# Reading a Minibinder Interface Through Its Replacements

The target was a STAS domain-containing protein from Actinomycetota, possibly a single domain of it.

Target sequence: MPDTWGLARTAEGLFAHGEIDLATADPFEERASEAVMKAAGSSVLIDLSGVTFMDSSGMRALIRVLELRSGKSLIVQPSRQVFMLLQLVALTDGVLPNVEILEPPLLDRPPVPD

Starting minibinder sequence: PSEKVKELFKEHLELIREGKEEEAEKVKKEIFKEVQENGESLEAISELIKELLKEYPGPKFIEELSDIALEIKLQQQ

Backbone model:
């Protein structure tokens, strides 16, 4: 069976995709934390634009990654669903001073599907 | 949100700060009951969380409030 989620290190930091829930939150936290700590630059892009689902377990894991004492600026590119969760818990309002939360990707809206 | 909901949230966070996990869990259940009974909107809960994080900063409060907010969202579906 294909995995329901994945994470890759990128030149800018990391890219994650899929579903981050009770079953996947711990490995997500571990791998994302490692990618942040090992990133070469002073800023790390945490690209979650491929994350299609996140529940409370996933949000707890993400919060712990964002709270790492890495000494780096963290830039989060959420998916729309992740952005809505971050808004709900007020994390888009500068609560974590070393963390910037981007708007979800600006995708051209497709025409009404045929 | 109602004054009772605001008081329950603060009580919960104080119990978390004091390490009184069993008591905090009981208050959390009262939060869910009161929010449901009052029909509090997610928007109202989010605004309350924003204000609470000014008074209760730090990782454990962010995590706890996130958990509560997401459970409220789930229960309203």
């Amino acid at each position: 069976m294909p995995d329901t989620w994945g994470l890759a290190r990128t030149a800018e930091g990391l890219f994650a995709h899929g579903e981050i829930d009770l079953a996947t939150a711990d490995p997500f936290e571990e791998r994302a934390s490692e990618a942040v700590m090992k990133a070469a630059g002073s800023s790390v892009l945490i690209d979650l634009s491929g994350v299609t689902f996140m529940d409370s377990s996933g949000m707890r894991a993400l919060i712990r990654v964002l709270e790492l004492r890495s000494g780096k600026s963290l830039i989060v590119q959420p998916s729309r669903q992740v952005f809505m969760l971050l808004q709900l818990v007020a994390l888009t309002d500068g609560v974590l001073p070393n963390v910037e939360i981007l708007e979800p990707p600006l995708l051209d809206r497709p025409p009404v599907p045929d | 949100p109602s004054e009772k909901v605001k008081e329950l949230f603060k009580e919960h966070l104080e119990l978390i700060r004091e390490g009184k996990e069993e008591e905090a869990e009981k208050v959390k259940k009262e939060i869910f009951k009161e929010v449901q009974e009052n029909g509090e909107s997610l928007e109202a809960i989010s605004e309350l969380i924003k204000e609470l994080l000014k008074e209760y900063p730090g990782p454990k409060f962010i995590e706890e409030l996130s958990d509560i907010a997401l459970e409220i969202k789930l229960q309203q579906q």

Every structure and outcome below was computed, and none was confirmed by experiment.

## Round 1: Ala69→Leu

Ala69→Leu in the binder was expected to lower affinity sharply relative to the starting design, the first baseline. Ala69, on helix 4, had rested against target Leu88; with leucine, no reliable complex emerged. The site probably lacked room for a larger side chain.

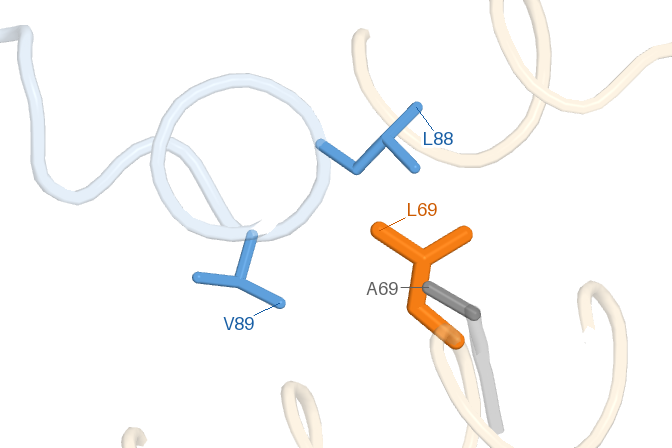
Ala69→Leu beside target Leu88 and Val89, with the old side chain gray, the new one orange and target residues blue. These views use one predicted model apiece and draw its polar contacts as dashes; the description keeps to bonds found in a majority of the models.

## Round 2: Glu7→Lys + Glu63→Leu

Following Glu7→Lys + Glu63→Leu, the binder was predicted to bind more tightly, and it became the baseline. Position 7, on helix 1, had no consistent target contact before or after. On helix 4, Glu63 had formed salt bridges with target Arg60 and Arg64 but lay near the like charge of target Glu67. Leucine instead packed against target Arg60 and Ile63. Nonpolar contact and less repulsion may have outweighed the salt bridges, although this round could not separate the two replacements.

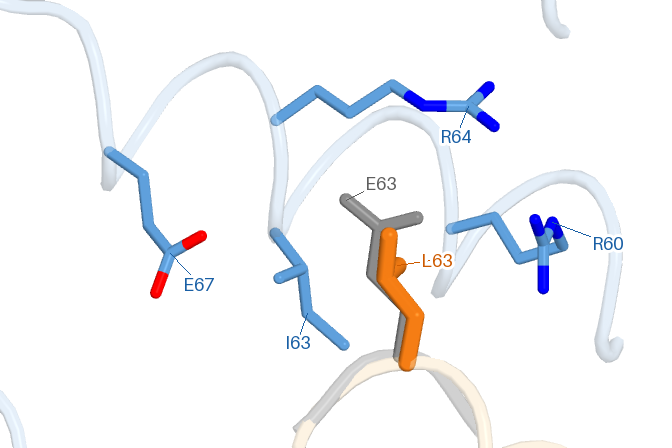
Glu63→Leu among target Arg60, Ile63, Arg64 and Glu67.

## Round 3: Ser66→Leu

With Ser66→Leu swapped in, the design ended up a much weaker predicted binder. Serine, on helix 4, had touched target Val89, and leucine reached target Met59 as well. Binder Lys50 gained target Ala90, but binder Leu70 lost target Met59 and binder Lys73 lost target Leu85. The added bulk apparently displaced neighboring contacts.

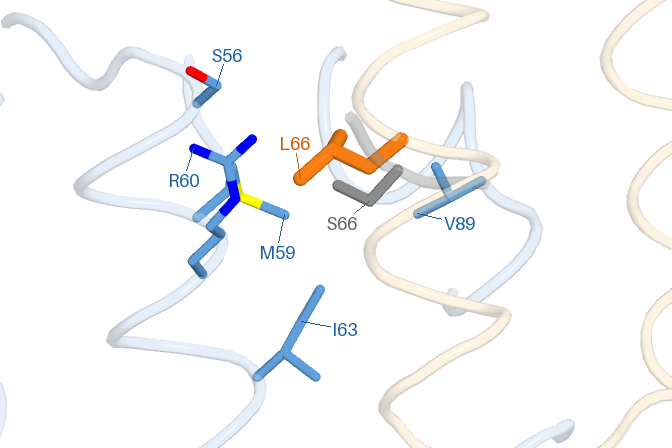
Ser66→Leu with target Ser56, Met59, Arg60, Ile63 and Val89.

## Round 4: Leu70→Ala

Consider Leu70→Ala, which greatly worsened modelled binding. From helix 4, Leu70 had spanned target Ser56, Met59 and Leu85, whereas the alanine variant could not be placed with confidence. A methyl group was presumably too short to cover that surface.

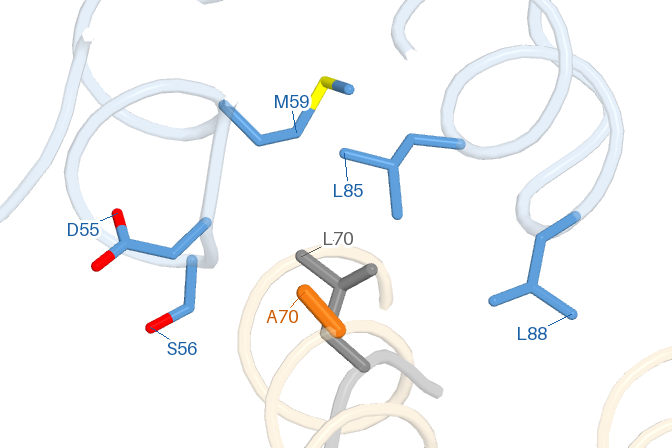
Leu70→Ala near target Ser56, Met59 and Leu85.

## Round 5: Ser46→Trp

Predicted binding after Ser46→Trp moved steeply downward from the baseline. Ser46, on helix 3, had hydrogen-bonded to the backbone of target Gln87 and Leu88 while nestling against Leu88. Tryptophan left the binding arrangement uncertain, probably because its rings could not fit so near the target's main chain.

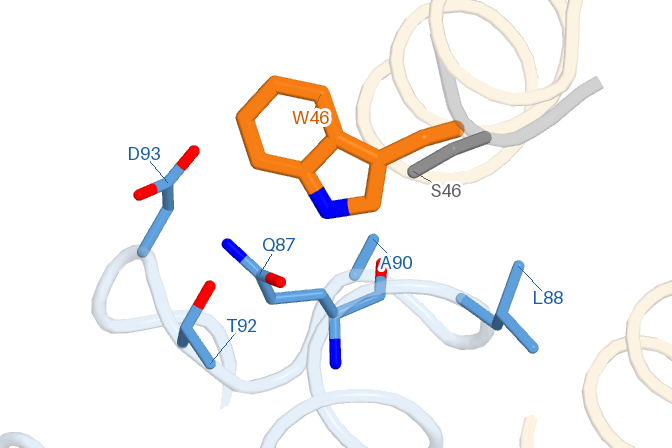
Ser46→Trp with target Gln87, Leu88, Ala90 and Asp93.

## Round 6: Ser46→Gly

Ser46→Gly was expected to reduce affinity severely. Glycine lost serine's hydrogen bonds and only grazed target Leu88 and Ala90. Taken with the tryptophan result, this suggested that the position needed both small size and a hydroxyl group.

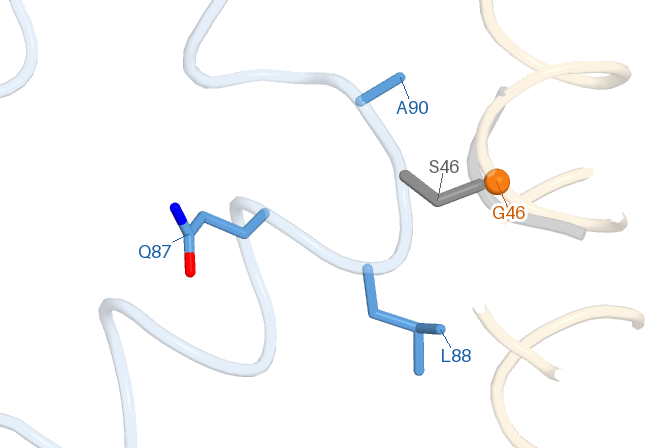
Ser46→Gly beside target Gln87, Leu88 and Ala90.

## Round 7: Lys50→Asn

After Lys50→Asn, the binder was predicted to hold the target far less tightly. Lysine, on helix 3, had lain against target Asp93; asparagine scarcely reached it or target Ala90. A new contact between binder Ile49 and target Ala90 did not compensate. Length and positive charge both plausibly mattered beside the acidic Asp93.

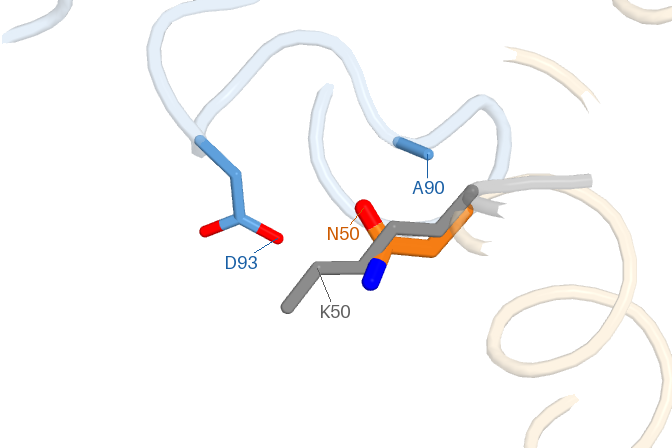
Lys50→Asn near target Ala90 and Asp93.

## Round 8: Asp67→Pro

Swapping in Asp67→Pro left a far weaker binder in the prediction. Asp67 had formed a salt bridge with target Arg60, and the variant yielded no dependable complex. Proline removed the charge and, lacking a backbone amide hydrogen, may also have disrupted helix 4.

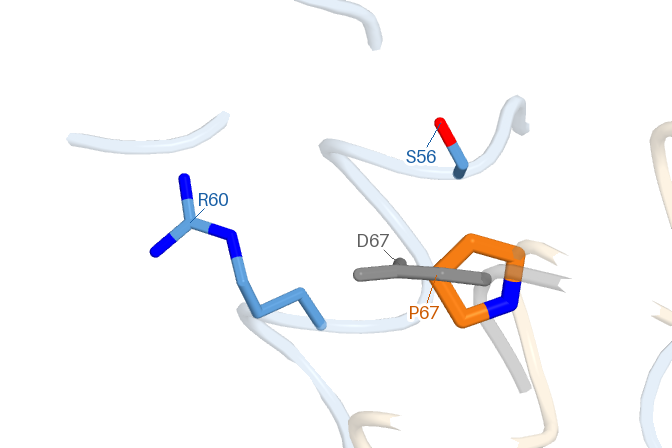
Asp67→Pro with target Ser56 and Arg60.

## Round 9: Leu53→Tyr

Take Leu53→Tyr, which improved computed binding and joined the baseline. Leucine, on helix 3, had contacted only target Val95. Tyrosine kept that contact, added target Ala90 and Leu91, and hydrogen-bonded to the backbone of target Val89. A ring tipped with a hydroxyl seemed to suit this loop region, which offered both nonpolar side chains and accessible backbone. Binder Lys50, Leu63 and Leu70 also gained contacts with target Ala90, Arg64 and Val89, respectively.

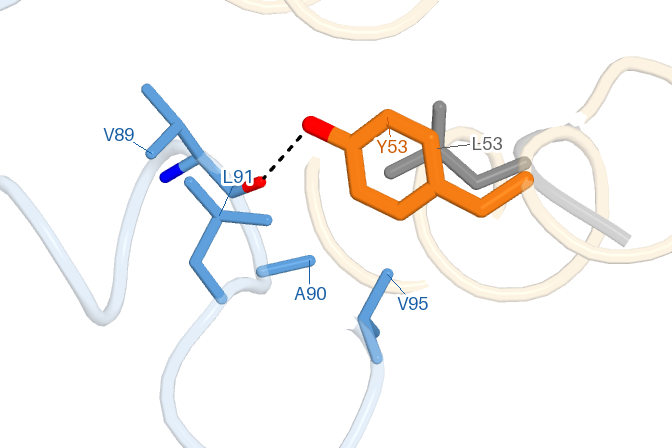
Leu53→Tyr among target Val89, Ala90, Leu91 and Val95.

## Round 10: Leu42→Lys

Modelled binding after Leu42→Lys moved downward. Leu42, on helix 3, had leaned on target Leu88, whereas lysine found no lasting partner. Other contacts rearranged: binder Ser46 lost its hydrogen bond to the target Leu88 backbone, binder Lys73 gained one, and binder Ala69 parted from Leu88. Nonpolar cover around that target leucine appeared to matter.

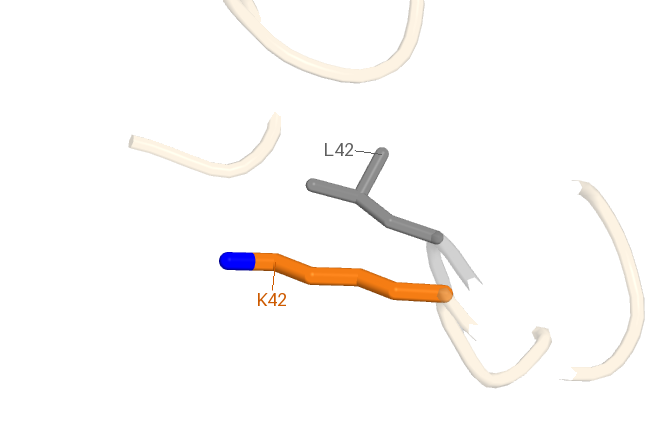
Leu42→Lys, with the old binder laid onto the new pose and no target residue near enough to draw.

## Round 11: Ile49→Pro + Leu63→Asp

Ile49→Pro + Leu63→Asp was expected to lower affinity greatly. Ile49 had only brushed target Val89 and Ala90, while Leu63 had met target Arg60, Ile63 and Arg64. No credible placement remained. Proline may have distorted helix 3, and aspartate may have undone nonpolar packing, but their shares could not be separated.

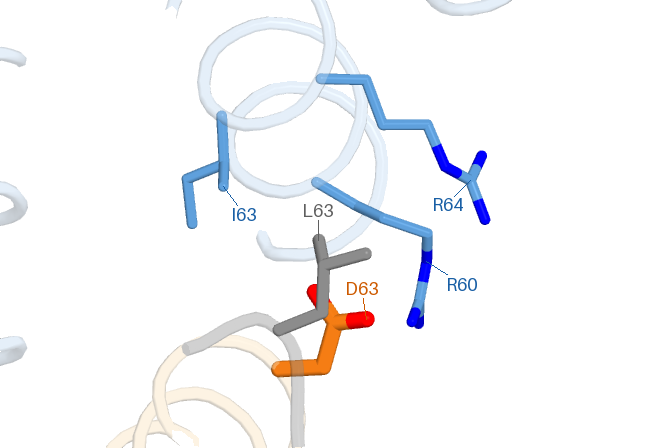
Leu63→Asp near target Arg60, Ile63 and Arg64, with the variant laid onto the earlier pose.

## Round 12: Ile49→Val + Ile62→Leu

Following Ile49→Val + Ile62→Leu, the binder was predicted to bind less tightly. Val49 kept just a glancing contact with target Val89. On helix 4, Leu62 retained isoleucine's contacts with target Ile63 and Leu91 and added target Glu67 and Leu96. These contacts did not explain the decline, and neither replacement was tried alone.

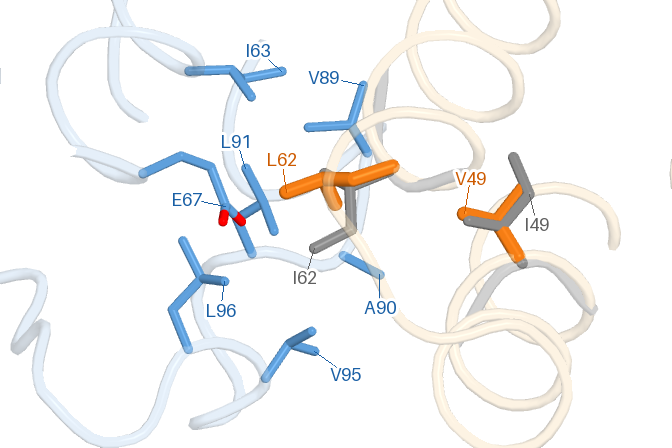
Ile49→Val + Ile62→Leu with target Ile63, Glu67, Val89, Leu91 and Leu96.

## Round 13: Pro59→Leu

With Pro59→Leu swapped in, the design ended up a stronger predicted binder and became the baseline. Both residues touched target Glu67, and binder Leu63 lost its contact with target Arg64, so the contacts offered no clear reason. Leucine may have subtly altered the backbone or packing at this end of helix 4.

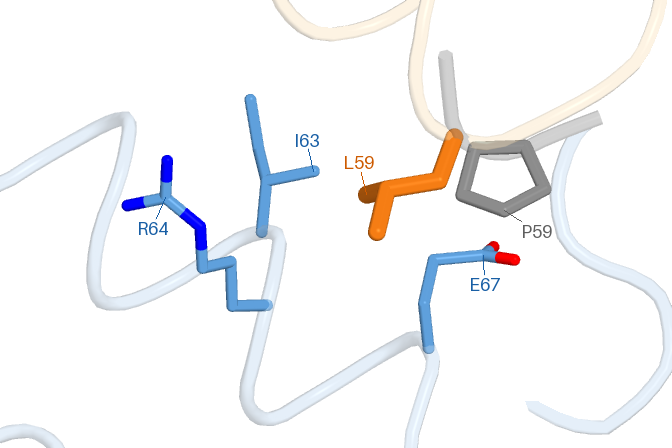
Pro59→Leu beside target Ile63, Arg64 and Glu67.

## Round 14: Leu63→Glu

Consider Leu63→Glu, a return to the starting residue, which worsened predicted binding. Glutamate restored the salt bridges with target Arg60 and Arg64 but gave up target Ile63, and binder Lys50 lost target Ala90. Because Lys7 stayed in the binder, this round isolated leucine's advantage. Exposed salt bridges compete with water, which may explain why nonpolar packing was worth more.

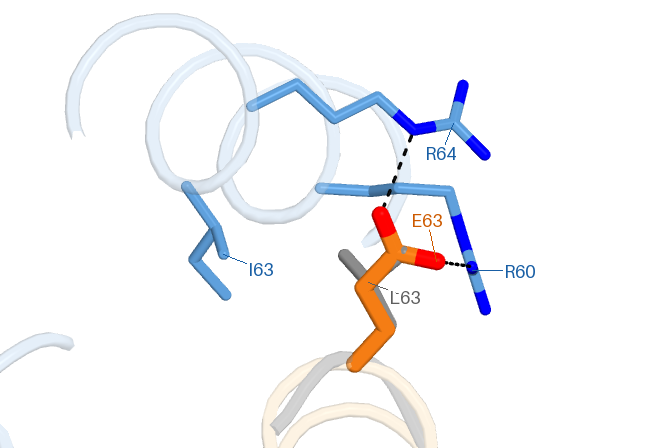
Leu63→Glu among target Arg60, Ile63 and Arg64.

## Round 15: Ile62→Phe

Computed binding after Ile62→Phe moved neither clearly up nor down, so the baseline kept isoleucine. Phenylalanine exchanged target Ile63 and Leu91 for target Glu67, Val95 and Leu96, while contact with target Ala90 passed from binder Lys50 to Ile49. One set of contacts apparently made up for the other.

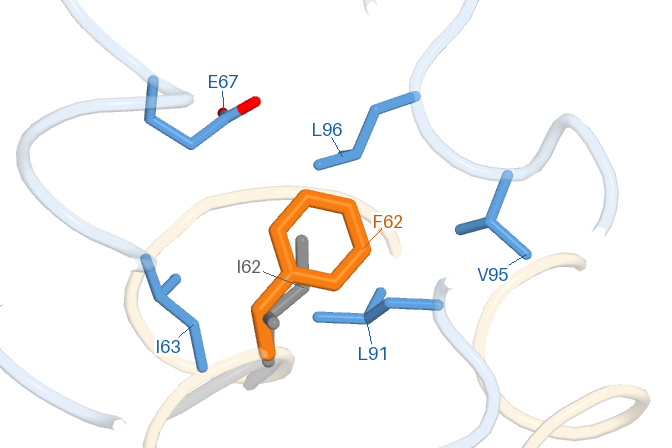
Ile62→Phe with target Ile63, Glu67, Leu91, Val95 and Leu96.

## Round 16: Lys50→Met + Leu70→Arg

Lys50→Met + Leu70→Arg was expected to cut affinity sharply. In the baseline, Lys50 touched target Ala90 and formed a salt bridge with target Asp93, while Leu70 covered target Ser56, Met59 and Val89. The variant had no trustworthy bound structure. Methionine could not keep the salt bridge, and arginine brought charge to a largely nonpolar patch; either or both could have been responsible.

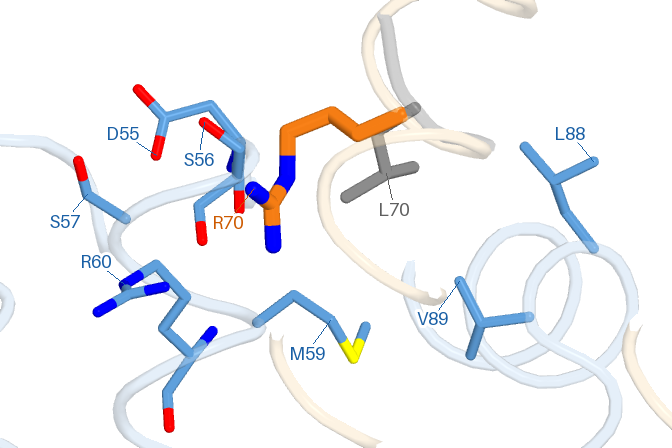
Leu70→Arg near target Ser56, Met59, Arg60 and Val89, with the variant laid onto the earlier pose.

## Round 17: Ile49→Asp

After Ile49→Asp, the binder was predicted to bind far less tightly. Isoleucine had only skimmed target Val89 and Ala90, yet the binder now sat differently. Aspartate hydrogen-bonded to target Ser56 and lay against the similarly charged target Asp55. The original arrangement perhaps could not accommodate a charge beside those nonpolar residues.

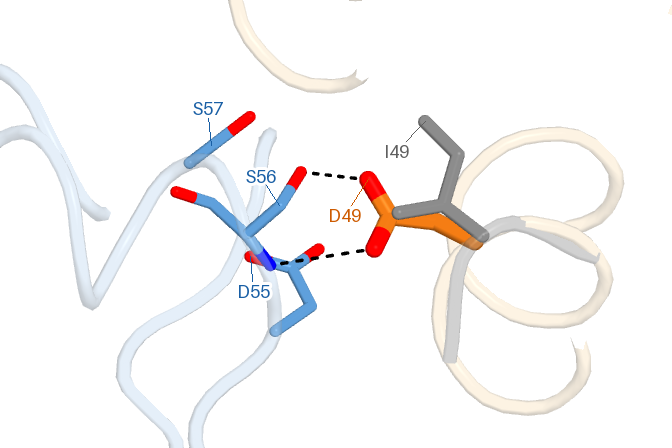
Ile49→Asp near target Asp55, Ser56 and Ser57, with the old binder laid onto the new pose.

## Round 18: Ala69→Ser

Swapping in Ala69→Ser gave a weaker predicted binder. Serine traded alanine's packing against target Leu88 for a hydrogen bond to its backbone and contact with target Val89. Despite some new contacts elsewhere, binder Leu42 and Ser46 both lost their hold on Leu88. Together with round 1, this suggested a site suited to a small, nonpolar residue.

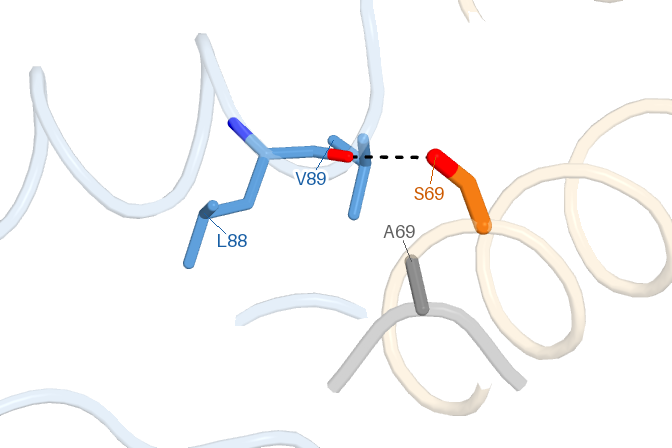
Ala69→Ser beside target Leu88 and Val89.

## What the predictions favored

The best design came from round 13 and carried Glu7→Lys + Leu53→Tyr + Pro59→Leu + Glu63→Leu. It was predicted to bind far better than the start, with a confidently modelled interface.

Final sequence: PSEKVKKLFKEHLELIREGKEEEAEKVKKEIFKEVQENGESLEAISELIKELYKEYPGLKFILELSDIALEIKLQQQ

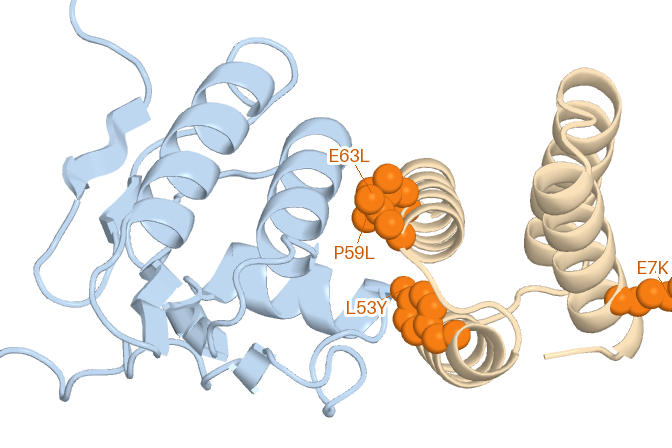
The whole final complex, with the target pale blue, the binder pale orange and side chains that differ from the start as orange spheres.

Binder helices 3 and 4 carried the interface. Around target Leu88 and Val89, the predictions favored nonpolar Leu42 and small binder residues: hydrogen-bonding Ser46, Ser66 and Ala69. Along the adjoining target loop, they favored the binder's long, positive Lys50 and aromatic, hydrogen-bonding Tyr53.

Facing the target helix from Ser56 to Glu67, they favored binder leucines at 59, 63 and 70, isoleucine or phenylalanine at 62, and Asp67 opposite target Arg60, though that aspartate was compared only with proline.

In the binder, they disfavored bulk at 46, 66 and 69, trimming at 46, 50 and 70, serine at 69, and proline at 67. They also argued against charge at 42, 49 and 63, even where it supplied salt bridges.